The target is a DUF4326 domain-containing protein from an unclassified member of the Caudoviricetes.

Target sequence: MRIGKVSDAPLAGFVDVRIDRKTIFGNKFPISLTGSRKESCDRYEAWAFSRMRKPKSKYRRRILALRQQYLAGAKLRLLCHCYPKRCHGQTIRKLIMGAS

Starting minibinder: HFSPREIERHIQEFARILQDVVRNGKANGLSPEEIIDDARDIVLASSRLDRMSADLRASGMSPEEFAERVLDRVRRML

Predicted complex (target, then binder):
């Protein structure tokens, strides 16, 4: 599984999944609210793990759908605006790959 | 210390920031309940609120109480 920029050209054999702010996967903890990229990513991760514990969460349902695709052999590439800088895509990768 | 006017101004500033959270939540099919849960988590995790917390407590308001005041404004957007 890879992380890339929304502006990147399609990569052969990969299914692109947007994770920018307009999507349900977007980081709701921008640097302007948290003060740093590290804190933004840490807050997103805590939030995301909390949502995965809620059976009715749409976030959880959407992550589990991606996990199903991944387990079926899909090559996923997560697209954000921040790559290659640290971003919330690292959290989403953890959740999809099943590091629970 | 914050005066009541300063507290109200801070509440409105947070609510303005959360307009995008409401707009994007609706566009992504989140329920009103999910949008409020997200907004609550964002407010309580904000470093801006952390920096304000001592002054809020000195004015008799916990950060949690402040967050609920902000969420009252967010509920009106739903």
């Amino acid at each position: 599984m890879r992380i890339g920029k929304v502006s990147d050209a399609p990569l052969a054999g990969f299914v692109d999944v947007r994770i920018d702010r307009k999507t349900i996967f977007g980081n709701k903890f921008p640097i302007s609210l948290t003060g740093s990229r590290k804190e933004s990513c840490d807050r997103y991760e805590a939030w995301a793990f909390s949502r995965m514990r809620k059976p009715k969460s749409k976030y959880r349902r959407r992550i589990l759908a991606l996990r199903q695709q991944y387990l079926a052999g899909a090559k996923l590439r997560l697209l954000c605006h921040c790559y290659p800088k640290r971003c919330h895509g690292q959290t989403i990768r953890k959740l999809i790959m099943g590091a629970s | 210390h914050f005066s009541p006017r300063e507290i109200e101004r801070h509440i409105q500033e947070f609510a303005r920031i959360l307009q995008d959270v409401v707009r994007n939540g609706k566009a992504n099919g989140l329920s009103p309940e999910e949008i409020i849960d997200d907004a609550r988590d964002i407010v309580l995790a904000s470093s801006r609120l952390d920096r304000m917390s001592a002054d809020l407590r000195a004015s008799g308001m916990s950060p949690e109480e402040f967050a609920e005041r902000v969420l009252d404004r967010v509920r009106r957007m739903l």

Every structure and every effect on binding described here is computed; nothing has been measured in a laboratory.

The first variant carries Ser47→Asn, near the start of the binder's third helix. Ser47 shares a backbone-to-backbone hydrogen bond with the target's Leu33, and its side chain bonds to the backbone of the target's Thr34 and rests against that residue. Predicted binding is essentially unchanged, so the working design keeps Ser47. Asn47 preserves all of those contacts and adds a hydrogen bond to the target's Arg43 and packing on its Glu39. The likely reading is that a small polar side chain suits this spot, though the extra contacts bring no visible gain.

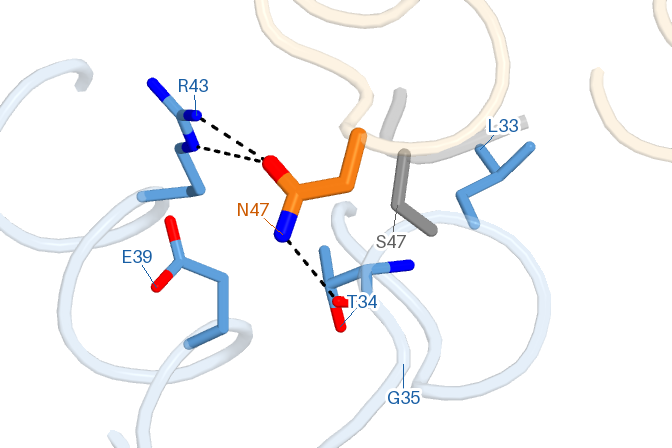
Close-up of Ser47→Asn with the target's Leu33, Thr34, Gly35, Glu39 and Arg43; the old side chain is gray, the new one orange and the target's residues blue. Dashes in these pictures mark polar contacts in a single prediction; the text counts only contacts that most of the models share.

The next variant combines Asn28→Tyr, Glu34→Trp and Asp38→Tyr. Asn28, at the end of helix 1, bonds through its side chain to the backbone of the target's Lys22 and packs on Thr23 and Ile24. Glu34, in helix 2, bonds through its side chain to the backbone of the target's Lys58. Asp38, one turn further on, forms a salt bridge with the target's Arg51 and both bonds to and packs on Trp47, while also touching Lys28. The triple variant is a far poorer predicted binder and is dropped. The model finds no placement it trusts, so no new contacts can be read. Losing two acidic side chains beside a basic part of the target may contribute, but the three effects cannot be separated here.

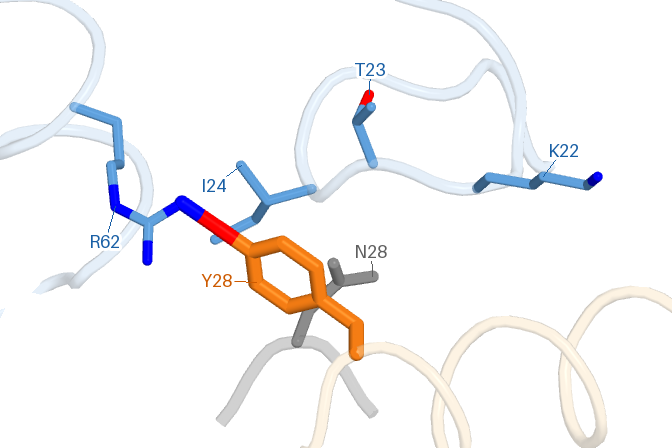
Close-up of Asn28→Tyr with the target's Lys22, Thr23, Ile24 and Arg62.

Another triple variant brings together Gly29→Glu, Asp37→Tyr and Ile42→Gln. Gly29, in the loop after helix 1, makes a backbone hydrogen bond to the target's Lys58; Asp37, in helix 2, makes one to Arg51. Ile42, further along helix 2, packs on the target's Lys28 and Phe29. Here too the modelled interface deteriorates severely, and the working design stays as it is. The new side chains have no reliable position. Polar glutamine probably suits the greasy contact with Phe29 less well than isoleucine does, but the other two substitutions could be equally responsible.

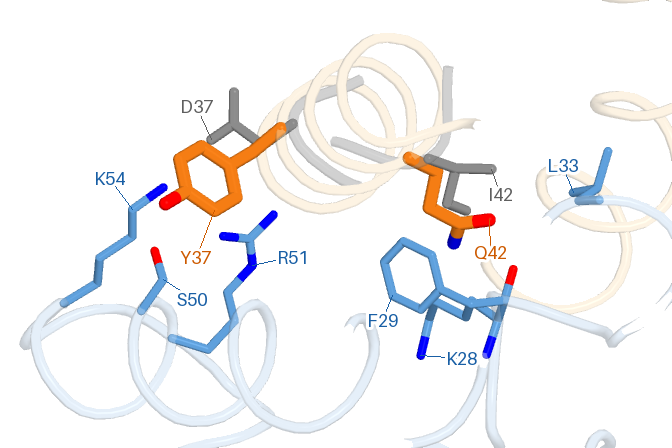
Close-up of Ile42→Gln and Asp37→Tyr, with the variant laid onto the earlier design's pose, and the target's Lys28, Phe29, Leu33, Ser50, Arg51 and Lys54.

Asp41→Met and Ser47→Leu are tried as a pair. Asp41, in helix 2, packs on the target's Trp47 and forms a salt bridge with Arg51; Ser47 holds its bonds to Leu33 and Thr34. Predicted affinity is much lower, and the pair is not carried forward. Met41 still packs on Trp47 but has no charge to offer Arg51, while Leu47 settles on nothing in the target. Contacts from Asp37, Ala45 and Asp50 disappear too, and a new one from Asn24 to the target's Lys22 does not compensate. Loss of charge and polarity is a plausible cause, with the blame unassigned between the two.

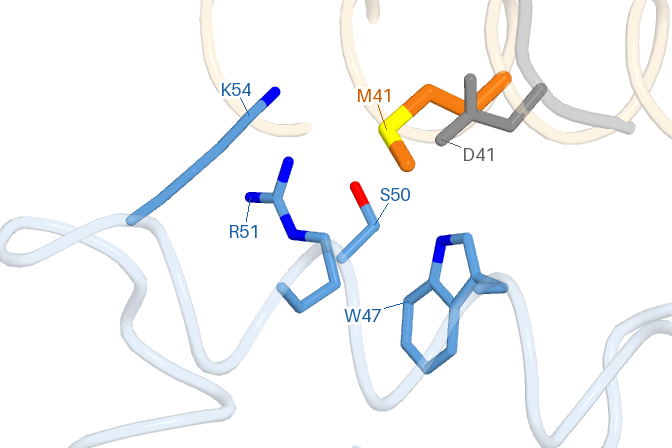
Close-up of Asp41→Met with the target's Trp47, Ser50, Arg51 and Lys54.

Asp37→Leu is then made alone. In the working design, Asp37 reaches the target's Arg51 through its backbone, not its side chain. Predicted binding comes out about level, and Asp37 is retained. Leu37 has only marginal contact with Arg51. Since the original side chain makes no listed contact of its own, there is presumably little for the substitution to lose.

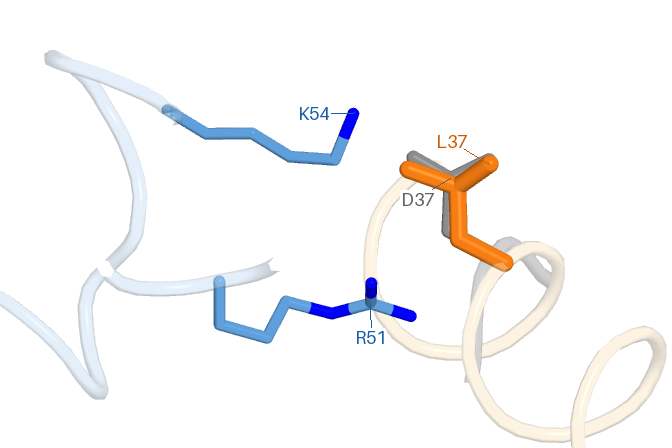
Close-up of Asp37→Leu with the target's Arg51 and Lys54.

Two substitutions at the binder's first helix and its leading end come next: His1→Asn and Asp20→Glu. His1 has no lasting contact with the target, and Asp20, in helix 1, only grazes the target's Arg21. This variant is a better predicted binder and becomes the working design. Asn1 still touches nothing steadily, whereas Glu20 forms a salt bridge with Arg21. The longer acidic side chain probably reaches the arginine more easily, though the pair was tested together and the gain cannot be firmly assigned.

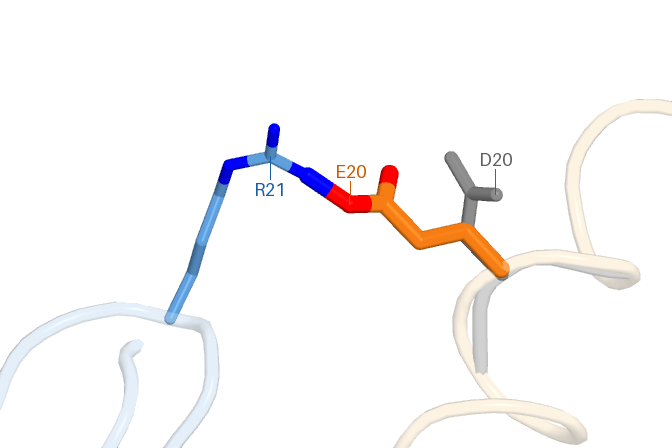
Close-up of Asp20→Glu with the target's Arg21.

With Asn1 and Glu20 in place, Asn28→Leu is tested by itself. Asn28 bonds through its side chain to the backbone of the target's Lys22, packs on Thr23 and Ile24, and also makes a backbone hydrogen bond to Lys58. The substitution makes the modelled interface far worse, so Asn28 stays. Leu28 keeps the packing but loses both hydrogen bonds. Contacts from Glu34 to Lys58 and from Asp37 to Arg51 go as well, while Arg48 gains a bond to the backbone of the target's Ser32. Packing alone seems insufficient at this position, where a nonpolar side chain cannot replace the lost polar contact.

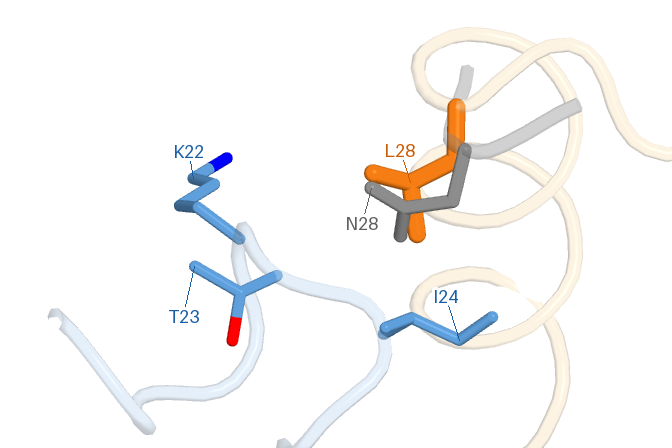
Close-up of Asn28→Leu with the target's Lys22, Thr23 and Ile24.

Asp50→Arg reverses a charge in helix 3. Asp50 forms a salt bridge with the target's Arg43 in the starting model, but in the current working design it makes only slight contact there. Predicted binding is improved, and Arg50 is carried forward. The new arginine sits close to Arg43, a pairing of like charges that would ordinarily be unfavorable. Ile42 also gains packing on the target's Leu33, but the contacts do not really explain the improvement.

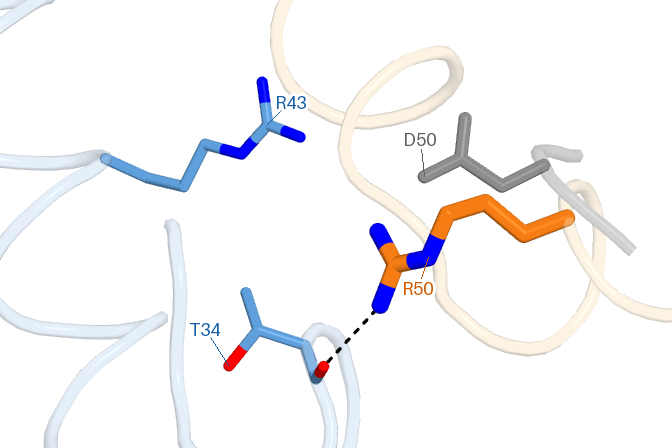
Close-up of Asp50→Arg with the target's Thr34 and Arg43.

The following variant joins Glu20→Met, Asn28→Ser and Ser47→Gly. Glu20 holds its salt bridge with the target's Arg21, Asn28 its bond to the backbone of Lys22 and its packing on Thr23 and Ile24, and Ser47 its bonds to Leu33 and its packing on Thr34. The result is a much poorer predicted binder, and all three original residues remain. The binder's placement is too uncertain to show what the new side chains do. Each substitution shortens a side chain or removes its charge or polarity, which may weaken the interface, but their shares are unknown.

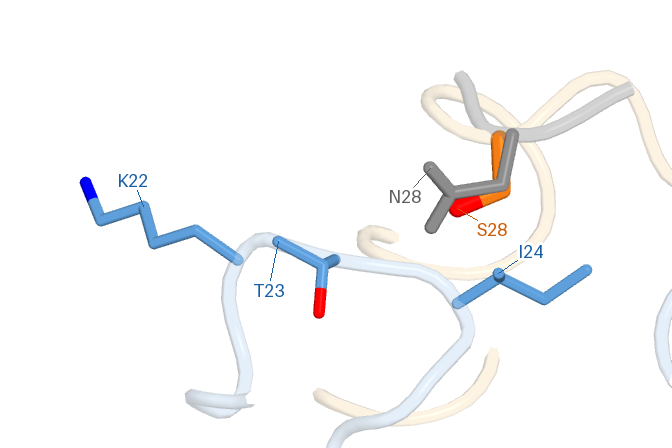
Close-up of Asn28→Ser with the target's Lys22, Thr23 and Ile24.

Glu34→His is a single substitution in helix 2. Glu34 bonds through its side chain to the backbone of the target's Lys58. Predicted affinity falls sharply, and Glu34 is kept. His34 cannot be placed reliably. Lys54, Lys56 and Lys58 give this stretch of the target a positive character, so losing the negative charge is a likely part of the problem.

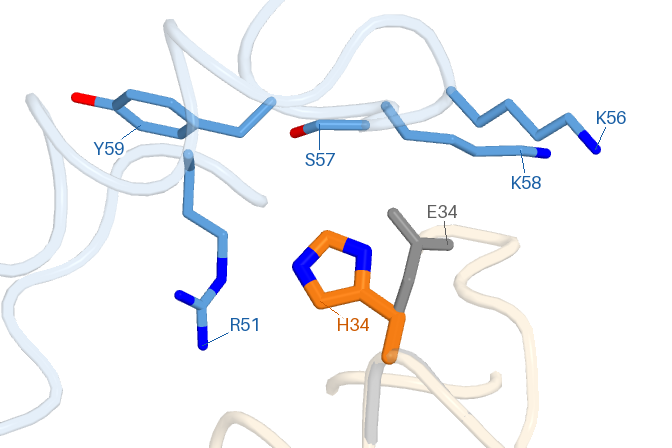
Close-up of Glu34→His, with the variant laid onto the earlier design's pose, and the target's Arg51, Lys56, Ser57, Lys58 and Tyr59.

Next, Asp37→Leu and Asp38→Leu are made together. Asp37 now forms a salt bridge with the target's Lys54, while Asp38 pairs with Arg51, bonds to Trp47 and packs on both Trp47 and Lys28. The modelled interface deteriorates badly, leaving the working design unchanged. Neither leucine has a trustworthy pose. Two neutral side chains replace two acids facing basic residues, a probable cost. Asp37→Leu was neutral by itself in the starting design, which points suspicion at position 38 without proving it, because the background has since changed.

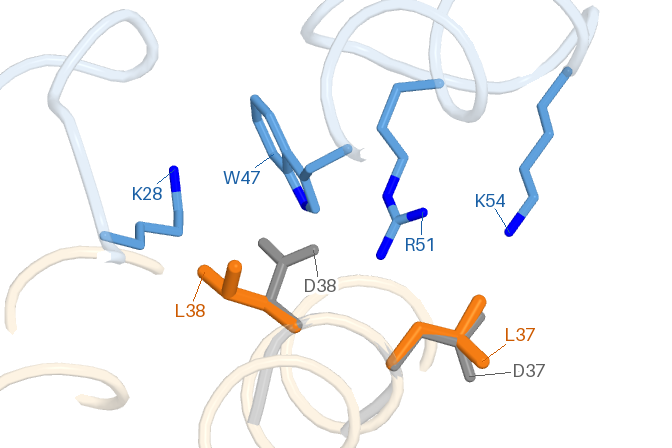
Close-up of Asp38→Leu and Asp37→Leu, with the variant laid onto the earlier design's pose, and the target's Lys28, Trp47, Arg51 and Lys54.

Glu34→Trp returns to position 34, this time alone. The residue being replaced still bonds through its side chain to the backbone of the target's Lys58. This is again a far poorer predicted binder, and Glu34 remains. No dependable contacts can be read for Trp34. A bulky, uncharged side chain is probably a poor substitute for a compact acid beside these lysines.

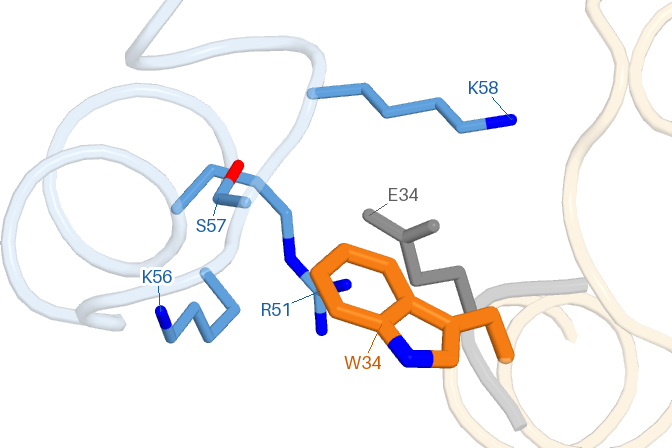
Close-up of Glu34→Trp with the target's Arg51, Lys56, Ser57 and Lys58.

Asp41→Glu lengthens an acidic side chain without changing its charge. Asp41 packs on the target's Phe29 and Trp47 and forms a salt bridge with Arg51. Predicted binding is about the same, and the working design retains aspartate. Glu41 keeps the salt bridge and the contact with Phe29 but gives up the packing on Trp47. Preserving the charge may be what makes the swap tolerable.

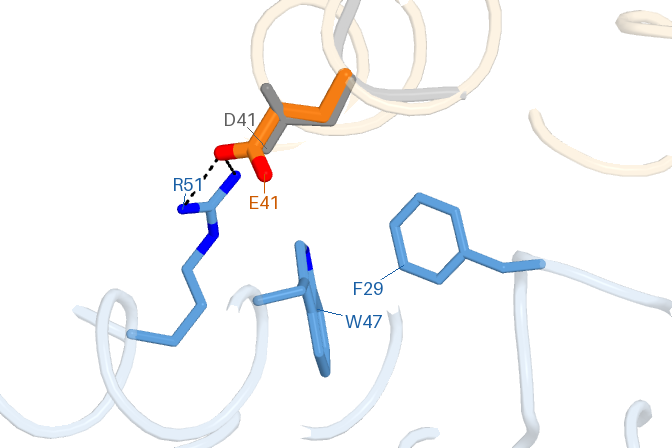
Close-up of Asp41→Glu with the target's Phe29, Trp47 and Arg51.

Asn24→Trp, in helix 1, is paired with Ser47→Phe. Asn24 bonds through its side chain to the backbone of the target's Arg21; Ser47 bonds to Leu33 through both backbone and side chain and packs on Thr34. Despite several added contacts, predicted affinity is far lower, and neither substitution is kept. Trp24 bonds to the backbones of Arg21 and Thr23 and packs on Thr23, Ile24 and Lys28. Phe47 retains the backbone bond and the packing but loses the side-chain bond. Glu20 also loses its salt bridge with Arg21, and Asn28 shifts its bond from Lys22 to Ile24. The bulk of the new aromatic rings may disturb neighboring contacts, though which one matters more is unclear.

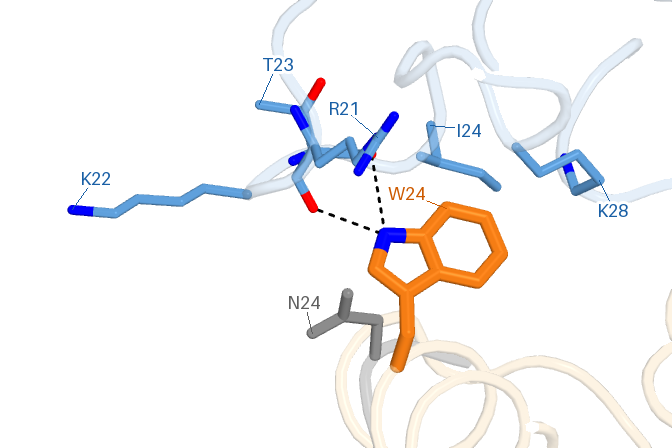
Close-up of Asn24→Trp with the target's Arg21, Lys22, Thr23, Ile24 and Lys28.

Asn28→Tyr, Asp37→Gln and Ile42→Val form the next variant. Asn28 bonds to the backbone of the target's Lys22 and packs on Thr23 and Ile24; Asp37 pairs with Lys54; Ile42 packs on Lys28, Phe29 and Leu33. Predicted binding is improved, and all three substitutions enter the working design. Tyr28 keeps the packing, bonds through its side chain to the backbones of Arg21 and Thr23, and adds a backbone bond to Lys58. Gln37 exchanges the salt bridge for a hydrogen bond to Lys54, and Val42 preserves the packing of isoleucine. Asn24 loses its bond to Arg21, and Leu30 its contact with Ile24. Tyrosine's mix of aromatic surface and polarity plausibly helps, but the trio is not separated.

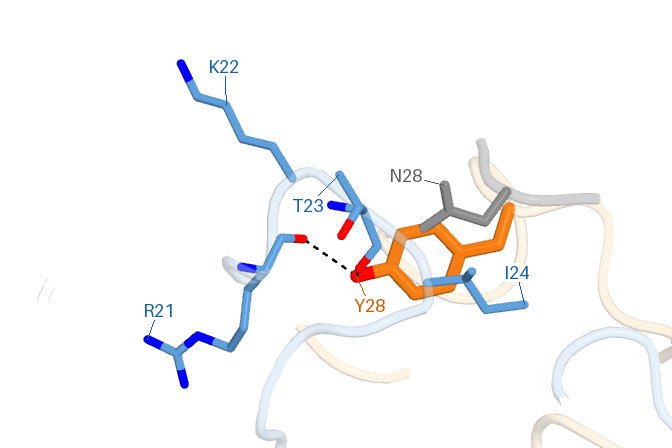
Close-up of Asn28→Tyr with the target's Arg21, Lys22, Thr23 and Ile24.

Gly29→Trp and Ala45→His both add bulk. Gly29 now has only slight contact with the target's Lys58, while Ala45, near the end of helix 2, packs on Phe29 and Arg43. The modelled interface becomes far worse, and both small residues stay. The model is unsure where the binder sits, so the new contacts are unknown. Large side chains may crowd these close positions, but either one could be the cause.

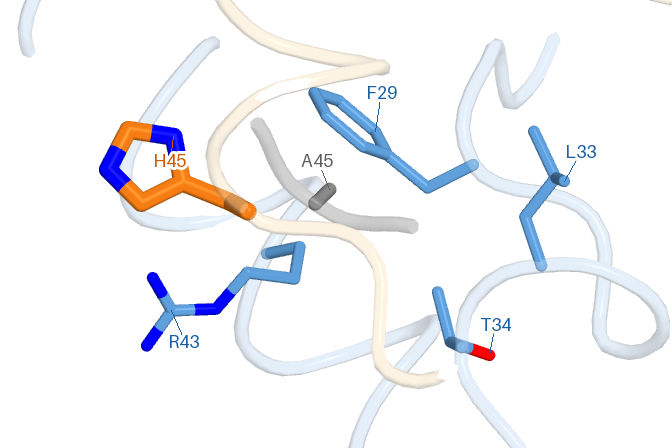
Close-up of Ala45→His with the target's Phe29, Leu33, Thr34 and Arg43.

Glu20→Val isolates the position that pairs with the target's Arg21. Removing that acid yields a much poorer predicted binder, so Glu20 is retained. Val20 has no steady contact with the target, and Tyr28 loses its backbone hydrogen bond to Lys58. The simplest inference is that an uncharged side chain cannot replace the salt bridge.

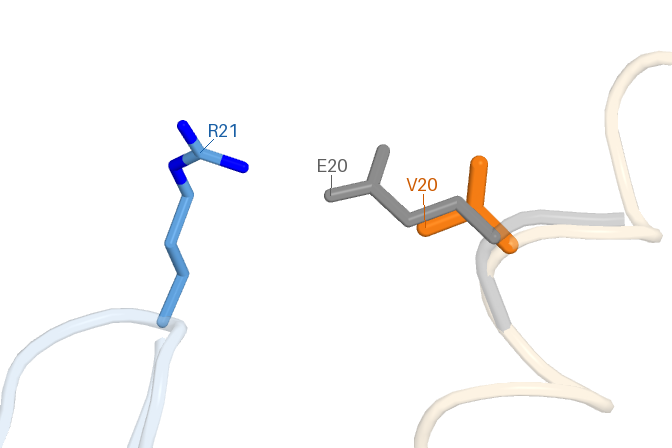
Close-up of Glu20→Val with the target's Arg21.

Leu30→Ser, Asp41→Asn and Ala45→Leu are combined. Leu30, in the loop between helices 1 and 2, packs on the target's Lys58; Asp41 pairs with Arg51 and packs on Phe29 and Trp47; Ala45 packs on Phe29 and Arg43. Predicted binding is drastically reduced, and none of the three is adopted. The new side chains have no reliable pose. Asparagine's lack of charge opposite Arg51 is one plausible weakness, but the variant cannot show how much each substitution contributes.

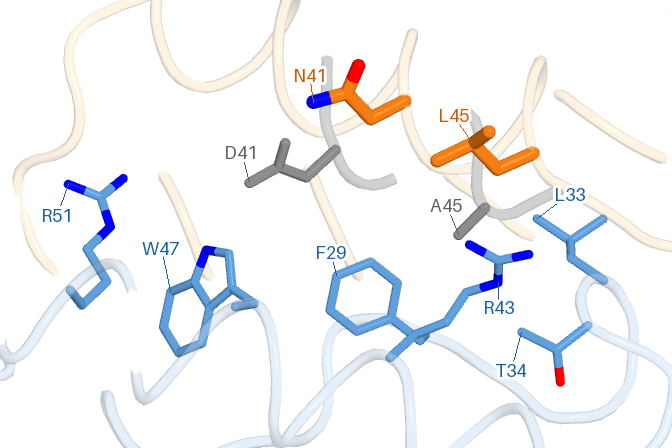
Close-up of Ala45→Leu and Asp41→Asn with the target's Phe29, Leu33, Thr34, Arg43, Trp47 and Arg51.

The best design overall is therefore the one reached with Tyr28, Gln37 and Val42, which also carries Asn1, Glu20 and Arg50. It is a far better predicted binder than the starting design.

Final design: NFSPREIERHIQEFARILQEVVRNGKAYGLSPEEIIQDARDVVLASSRLRRMSADLRASGMSPEEFAERVLDRVRRML

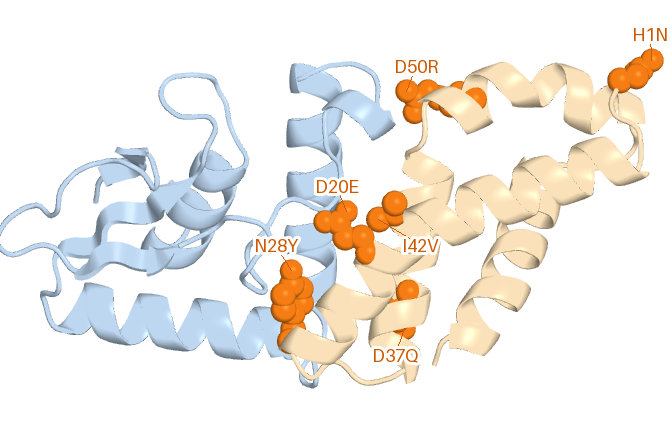
The whole final complex, with the target in pale blue, the binder in pale orange, and the side chains that differ from the start as orange spheres.

The predictions favor a binder that brings acids to the target's basic surface. Position 34 gives the clearest lesson: glutamate bonds to the backbone of Lys58, and histidine and tryptophan each fail badly alone. Glutamate at position 20 is also well supported, pairing with Arg21 where valine alone fails. Aspartate at 38 and an acid at 41 both face Arg51; glutamate is tolerated at 41, while the uncharged replacements at either position appear only in failed combinations. Position 37 is more permissive, since leucine is neutral in the starting design and glutamine belongs to an improved one.

Position 28 favors a side chain that can both pack on Thr23 and Ile24 and form hydrogen bonds. Tyrosine fits that description within a successful trio, whereas leucine alone packs but fails. Position 42 appears to want a compact hydrophobic residue, such as isoleucine or valine, against Phe29 and Leu33. Small residues at 29 and 45, leucine at 30, and a small polar residue at 47 look sensible, but the evidence against their alternatives comes from combined substitutions. Arginine at 50 is favored despite lying near Arg43, a reminder that a simple charge rule does not explain everything. What to avoid, above all, is trading the acids at 20 and 34 for uncharged side chains, or assuming that added bulk and extra contacts will improve predicted binding.